Student: The target is the DUF4259 domain-containing protein from Corynebacterium: MGAWDDAILTEEVNVDFLDEISELDTQDILEALEDACLLVVNQDNATEDEHLNGQAAATIAAIMFGAPYSAGQVLENYPFIRELVGEGSEALRGAAAQVLEEADVEYDLEAYLEALN

The starting antibody Fv, with each chain numbered sequentially, is: VH: QVQLVESGGGVVRPGRSLRLSCAASGFTVSDYNMNWVRQAPGKGLEWVAYIHSEPDFIYYRDSVKGRFTISRDDSKNTLYLQMNSLRTEDTAVYYCAREEEFEVLEDYYRYGIAVWGLGTTVTVSS VL: DIVMTQSPLSLSVTPGEPASISCRSSQSKPPWSYLTKLDWYLQKPGHSPQLLIYLVSNRYSGVPDRFSGSGSGTEYTLKISRVEAEDVGVYYCMQSRFTPRTFGQGTKLEIK

Modelled complex:
């Protein structure tokens, strides 16, 4: 079983998500990450794809707030992620924490949750 | 009263420069996302540029990139549009416009362009 | 660029009658987008634009309740339940999800 960030960010649905948001301006990327998290937090019946996008967005947010990462190829393919470090809002931090707290996954997410705390 | 007043428009030949000013009153310009929107004679509205309240995020429409520069001066509470290498297709009324924050959920804000200036006319002709 | 197509481009309405203006986006909001960034503006003759509706259906402060917005996907509608003389002008939809922000071409509303 590999690292969480590599697993979630390489899901096919999340490659599509990352490709799409990489074309946005930086402020719109930040809003996209927040939206993906809030969709999961605020909708009772979010789809599987929406949950995957929300978990990817929350993981990127944790990295922006200082979580370690091991998905080196993903960060090479999506260099905008490094440009977001230090740019996250408190609203994004809170929504991302809630998404990861509620994630039903076999990975240990403590390092990400601590970065969002 | 919240108000935006544009100035600096005029008649110039192609290739020349103009600087538009937008004086803000009733609020601090650096606290809000600000836009320039233009309208060619007899035509519809066209977005030109915006600057976020933190000035690290500035965006332009492609046809003005590299020629126009949006900026602001906090000491004068004024937004600027520096327009270089003007072309005839830049002929328009230019509006300065302020976004307003709308709380749509707790701590979740989105924006709409709620405060508009009166416009200043730029004519580029040979 | 996202193209916003308005219909009709011109509308002539008897006072007190309803009016309906549609706006079609060349692209629906992405599945990860929580809210639809679709706004409506009115430009009265000789005036600057004014915000009417934000995020599809929310009336801006001071906008009469005879104005309403609706829609989803690629199709959006502004309705005026009873047109008044002061409603004359050009109506624009605008999307702000994608850069550049883009307006529809406008719908001119006139009184018969």
């Amino acid at each position: 079983m590999g690292a969480w960030d590599d697993a979630i960010l390489t899901e096919e649905v999340n490659v599509d998500f990352l490709d799409e948001i990489s074309e946005l301006d930086t402020q719109d990327i930040l809003e996209a990450l927040e939206d993906a998290c809030l969709l999961v937090v605020n909708q009772d019946n979010a789809t599987e794809d929406e949950h995957l996008n929300g978990q990817a967005a929350a993981t990127i947010a944790a990295i922006m707030f200082g979580a370690p990462y091991s998905a080196g190829q993903v960060l090479e393919n999506y260099p905008f992620i490094r440009e977001l470090v230090g740019e996250g809002s408190e609203a994004l931090r809170g929504a991302a924490a809630q998404v990861l707290e509620e994630a039903d996954v076999e990975y240990d997410l403590e390092a990400y949750l601590e970065a969002l705390n | 009263q919240v108000q935006l007043v544009e100035s600096g428009g005029g008649v110039v030949r192609p290739g020349r420069s103009l600087r538009l000013s937008c004086a803000a009153s009733g609020f601090t310009v650096s606290d809000y996302n600000m836009n320039w929107v233009r309208q060619a004679p007899g035509k519809g509205l066209e977005w030109v540029a915006y600057i976020h309240s933190e000035p690290d995020f500035i965006y332009y429409r492609d046809s003005v990139k590299g020629r126009f520069t949006i900026s602001r001066d906090d000491s004068k509470n004024t937004l600027y549009l520096q327009m270089n290498s003007l072309r005839t297709e830049d002929t328009a009324v230019y509006y300065c416009a302020r976004e307003e924050e709308f709380e749509v959920l707790e701590d979740y804000y989105r924006y709409g362009i709620a405060v508009w200036g009166l416009g200043t006319t730029v004519t580029v002709s040979s | 660029d996202i193209v916003m197509t308005q219909s009709p481009l011109s509308l002539s309405v008897t006072p007190g009658e309803p009016a309906s203006i549609s706006c079609r986006s060349s692209q629906s909001k992405p599945p990860w987008s929580y809210l639809t960034k679709l706004d409506w503006y009115l430009q009265k003759p000789g005036h600057s634009p004014q915000l009417l509706i934000y995020l599809v259906s929310n009336r801006y402060s001071g906008v009469p309740d005879r104005f309403s917005g609706s829609g989803s996907g690629t199709e959006y509608t502004l309705k005026i339940s009873r047109v008044e003389a002061e409603d004359v002008g050009v109506y624009y939809c605008m999307q702000s999800r994608f850069t550049p922000r883009t307006f529809g071409q406008g719908t001119k509303l006139e009184i018969k």

Tutor: Every structure and binding outcome here is a prediction, with no experimental measurement behind it.

Student: What does VL R97M do in the first trial?

Tutor: The starting design has no reliable pose, so this CDR-L3 arginine has no assignable partners. Predicted binding is weaker. The variant cannot be placed either, which leaves the cause open.

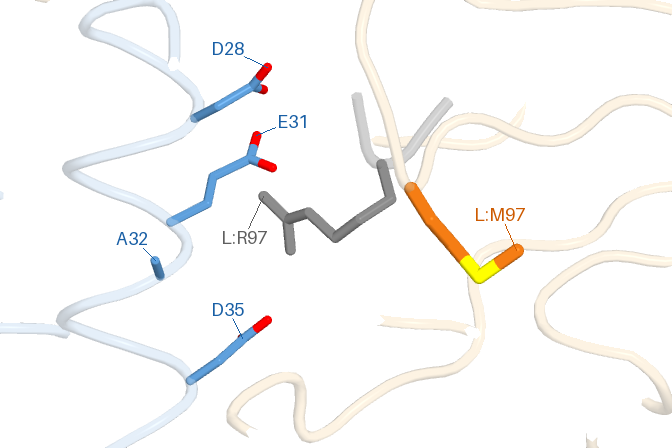
VL R97M, with the old side chain gray, the new one orange, and target D28, E31, A32 and D35 blue. Throughout, dashed lines are the polar contacts of just the one model drawn; the text goes by what most predictions agree on, which may be fewer bonds.

Student: And VL Y34T, in CDR-L1?

Tutor: The tyrosine's contacts are likewise unknown. The calculation disfavors threonine. Losing the large aromatic ring may matter, but no dependable structure shows how.

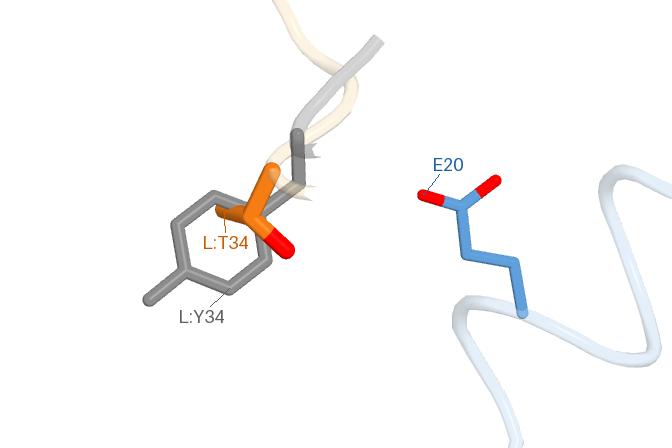
VL Y34T near target E20, with the old binder superimposed on the new pose.

Student: What about VH Y108K with VL F98R?

Tutor: These CDR-H3 and CDR-L3 aromatics have no established partners. Exchanging both for positive charges gives a predicted loss, with the pose still uncertain. Adding positive charge is apparently not enough, even against an acidic target.

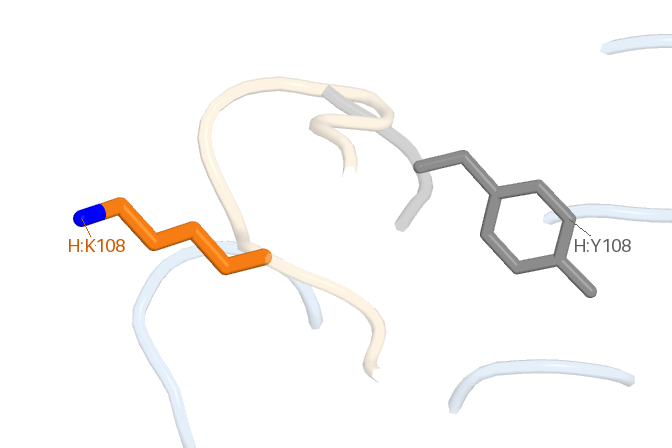
VH Y108K, with the old binder overlaid on the new pose and no target residue close enough to draw.

Student: Suppose VH Y108W is paired with VH R110W?

Tutor: Neither CDR-H3 residue can be located against the target, and the predicted effect is negative. Placement stays doubtful; either the added bulk or the lost charge could be responsible.

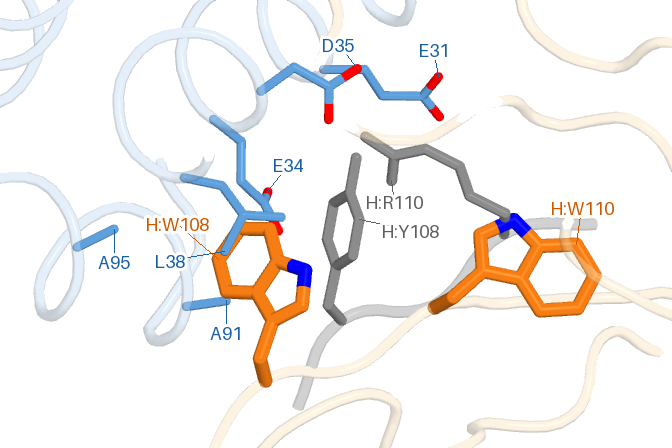
VH Y108W and R110W, with target E31, E34, D35, L38, A91 and A95.

Student: How do VH L105F and VL T99N fare?

Tutor: Contacts at these CDR-H3 and CDR-L3 positions are unresolved. Predicted affinity is lower, and no trustworthy pose separates the two effects.

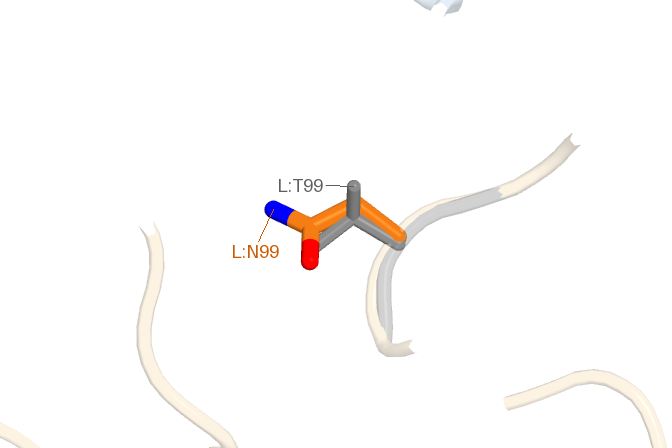
VL T99N, with the old binder overlaid on the new pose and no target residue within drawing range.

Student: And VH R110N with VL Y34R?

Tutor: This removes an arginine from CDR-H3 and adds one to CDR-L1, at positions with unknown partners. The pair is disfavored by the calculation, again without a structural explanation.

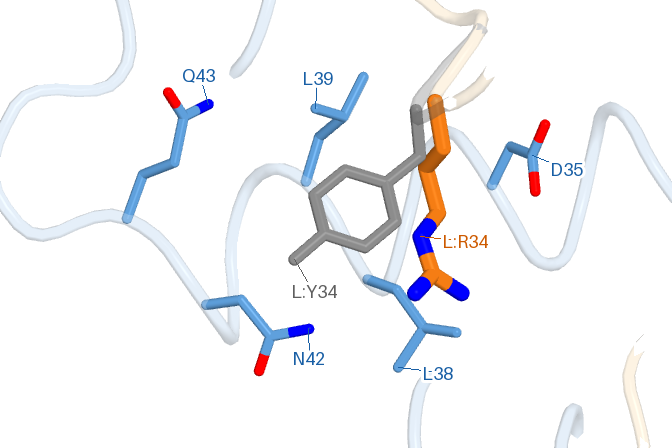
VL Y34R, with target D35, L38, L39, N42 and Q43.

Student: What happens with VL Y34L?

Tutor: The tyrosine still has no defined contacts, and leucine brings a predicted loss with no clearer pose. Threonine, leucine and arginine all lack an aromatic ring, suggesting that the ring or its hydroxyl matters, though arginine comes with a second mutation.

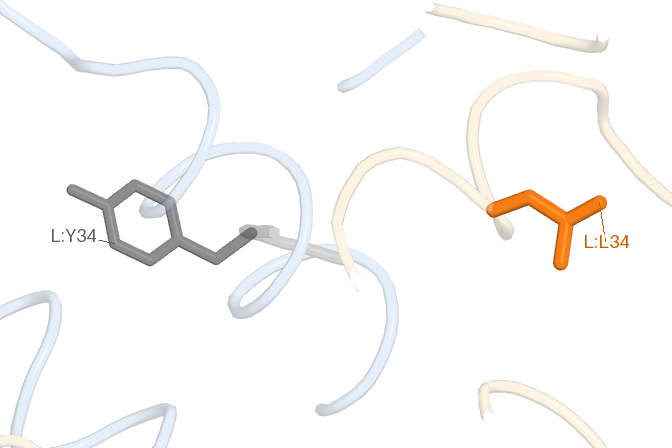
VL Y34L, with the old binder superimposed on the new pose and no target residue near enough to show.

Student: What about VH F102L with VL S33M?

Tutor: Neither original residue, in CDR-H3 and CDR-L1 respectively, has known partners. The predicted gain is large, and this becomes the working design, now with a credible pose. VL M33 only grazes target D35 and L39, while VH L102 makes no consistent contact. That hardly explains the gain. The loops may settle differently, but neither mutation can be credited alone.

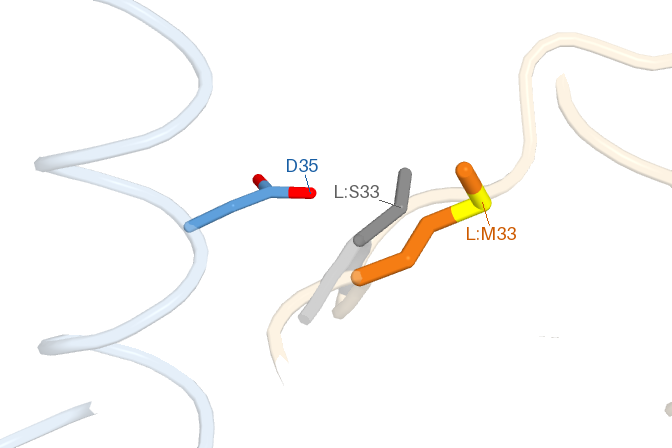
VL S33M beside target D35.

Student: On that design, what do VL L35F and VL R97M do?

Tutor: VL L35 makes a backbone hydrogen bond to target D35, and VL R97 forms a salt bridge with the same aspartate. Predicted binding is much weaker, and the pose becomes unreliable. Methionine cannot keep the salt bridge, a plausible cause, although this trial alone cannot separate the mutations.

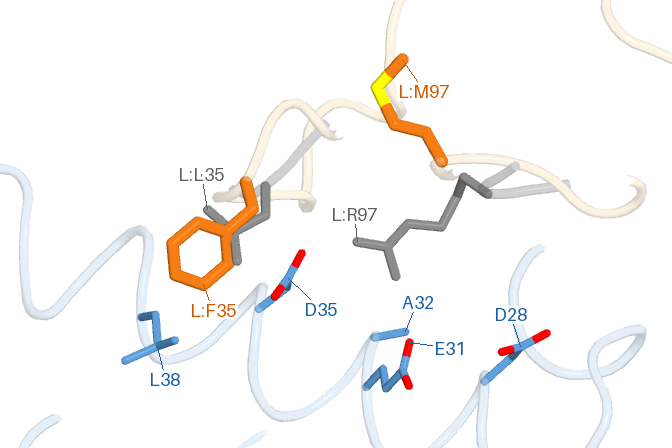
VL R97M and L35F, with target D28, E31, A32, D35 and L38.

Student: And VL P31T with VL M33V?

Tutor: In CDR-L1, P31 brushes target L39, E50 and N53, and M33 lightly contacts target D35 and L39. The calculation strongly disfavors the pair, leaving no dependable pose. Such faint contacts explain little; perhaps losing the rigid proline or adding a branched valine reshapes the loop.

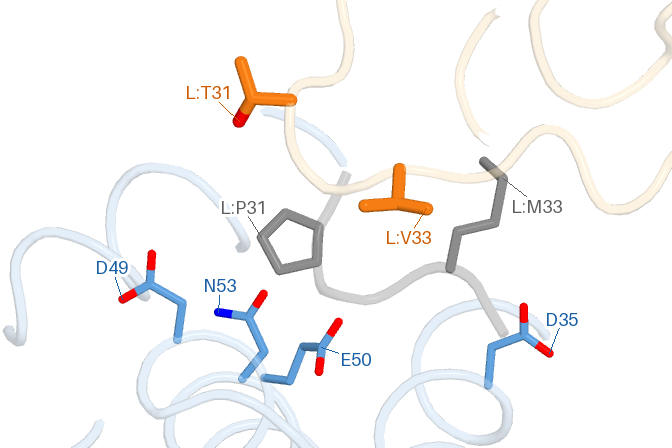
VL P31T and M33V overlaid on the earlier pose, with target D35, D49, E50 and N53.

Student: How about VH E106F with VL R97K?

Tutor: VH E106, in CDR-H3, has no persistent target contact, while VL R97 pairs with target D35. Predicted affinity is far lower, and the binder's placement is uncertain. Lysine keeps the charge, so arginine's reach and hydrogen-bonding geometry may matter, but the VH mutation could also be responsible.

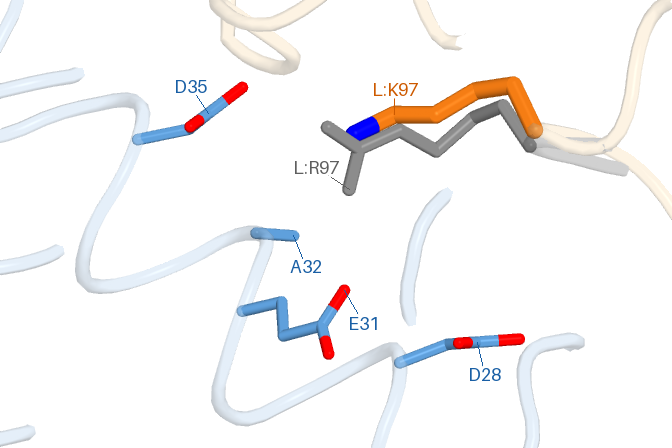
VL R97K overlaid on the earlier pose, with target D28, E31, A32 and D35.

Student: What follows from VH N33H with VL P30H?

Tutor: VH N33, in CDR-H1, has no stable partner, and VL P30, in CDR-L1, just reaches target E20. There is a large predicted loss, with no reliable pose. The contacts do not account for it, though this proline too might support the loop's shape.

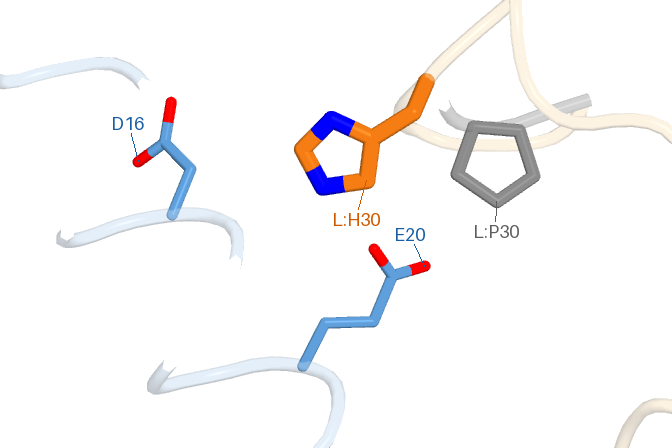
VL P30H overlaid on the earlier pose, with target D16 and E20.

Student: What does VL L35F do alone?

Tutor: The leucine's contact is its backbone hydrogen bond to target D35. The predicted effect is strongly positive, so the mutation joins the working design. Phenylalanine keeps that bond and rests against target D35 and L38, probably because its broad ring covers the helix surface better. Elsewhere, VH Y50 gains a hydrogen bond to target D25, and VH Y108 settles against target E34 and A91. This points to VL R97M as the cause of the earlier paired loss.

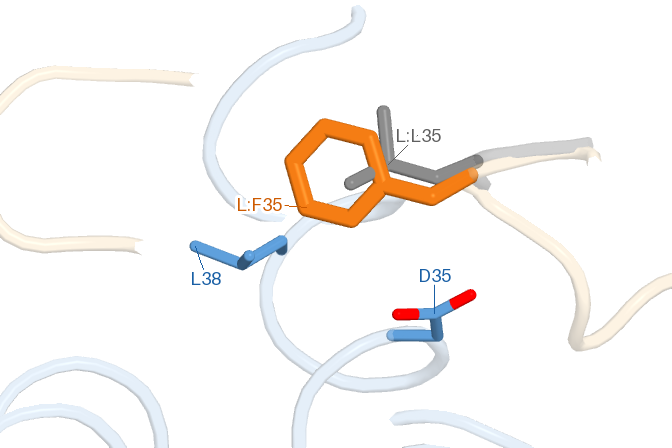
VL L35F, with target D35 and L38.

Student: And VH H52R with VL T36S?

Tutor: VH H52, in CDR-H2, hydrogen-bonds to target D25 and lies against D25 and Q27. VL T36, in CDR-L1, makes no lasting contact. Predicted binding is stronger, and the working design takes both mutations.

VH R52 keeps the packing and replaces the hydrogen bond with salt bridges to target D25 and D28, while VL S36 has no regular partner. VH F57 gains packing against target D25, and VL P30 against target E20, but VL K37 loses its salt bridge to target D28. A long, positive side chain probably suits this acidic patch, though its effect is not isolated.

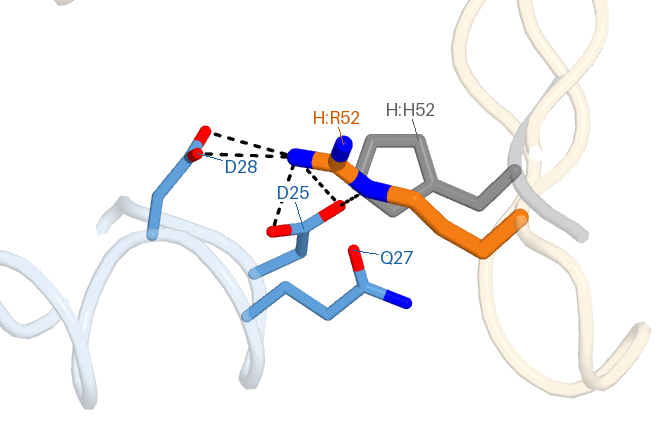
VH H52R, with target D25, Q27 and D28.

Student: Which design is best overall?

Tutor: The one carrying VH H52R and F102L with VL S33M, L35F and T36S. Its modelled interface is confident, and its predicted binding is far stronger than the starting design's: VH: QVQLVESGGGVVRPGRSLRLSCAASGFTVSDYNMNWVRQAPGKGLEWVAYIRSEPDFIYYRDSVKGRFTISRDDSKNTLYLQMNSLRTEDTAVYYCAREEELEVLEDYYRYGIAVWGLGTTVTVSS VL: DIVMTQSPLSLSVTPGEPASISCRSSQSKPPWMYFSKLDWYLQKPGHSPQLLIYLVSNRYSGVPDRFSGSGSGTEYTLKISRVEAEDVGVYYCMQSRFTPRTFGQGTKLEIK

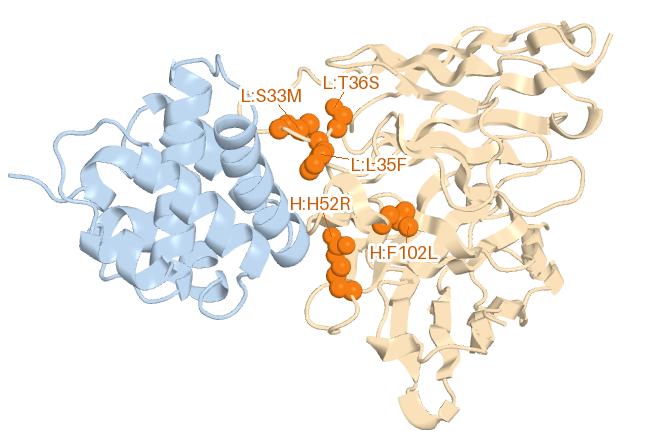
The whole final complex, with the target pale blue, the binder pale orange and side chains differing from the start as orange spheres.

Student: So what does this target want from a binder?

Tutor: The predictions favor precisely placed positive side chains along its acidic surface. VH R52 pairs with target D25 and D28, VH R110 with E34 and D35, VL R97 with E31 and D35, and VL K37 with E31.

They also favor aromatics around those charges. VL W32 nestles among target F17, E20, I21, A32, A36 and N53. VL Y34 and F35 cover target D35 and L38, with the tyrosine also hydrogen-bonding to N42. VH Y108 meets target E34, L38 and A91, and VL F98 meets E20 and L24. VH N33 and Y50 add hydrogen bonds to target Q27 and D25, respectively. Several of these roles rest on the modelled structure alone.

The calculation argues most directly against methionine at VL 97 and smaller, nonaromatic residues at VL 34. On paired evidence only, it also disfavors replacing the VL prolines at 30 and 31, removing VH R110, or trading interface aromatics for extra positive charge.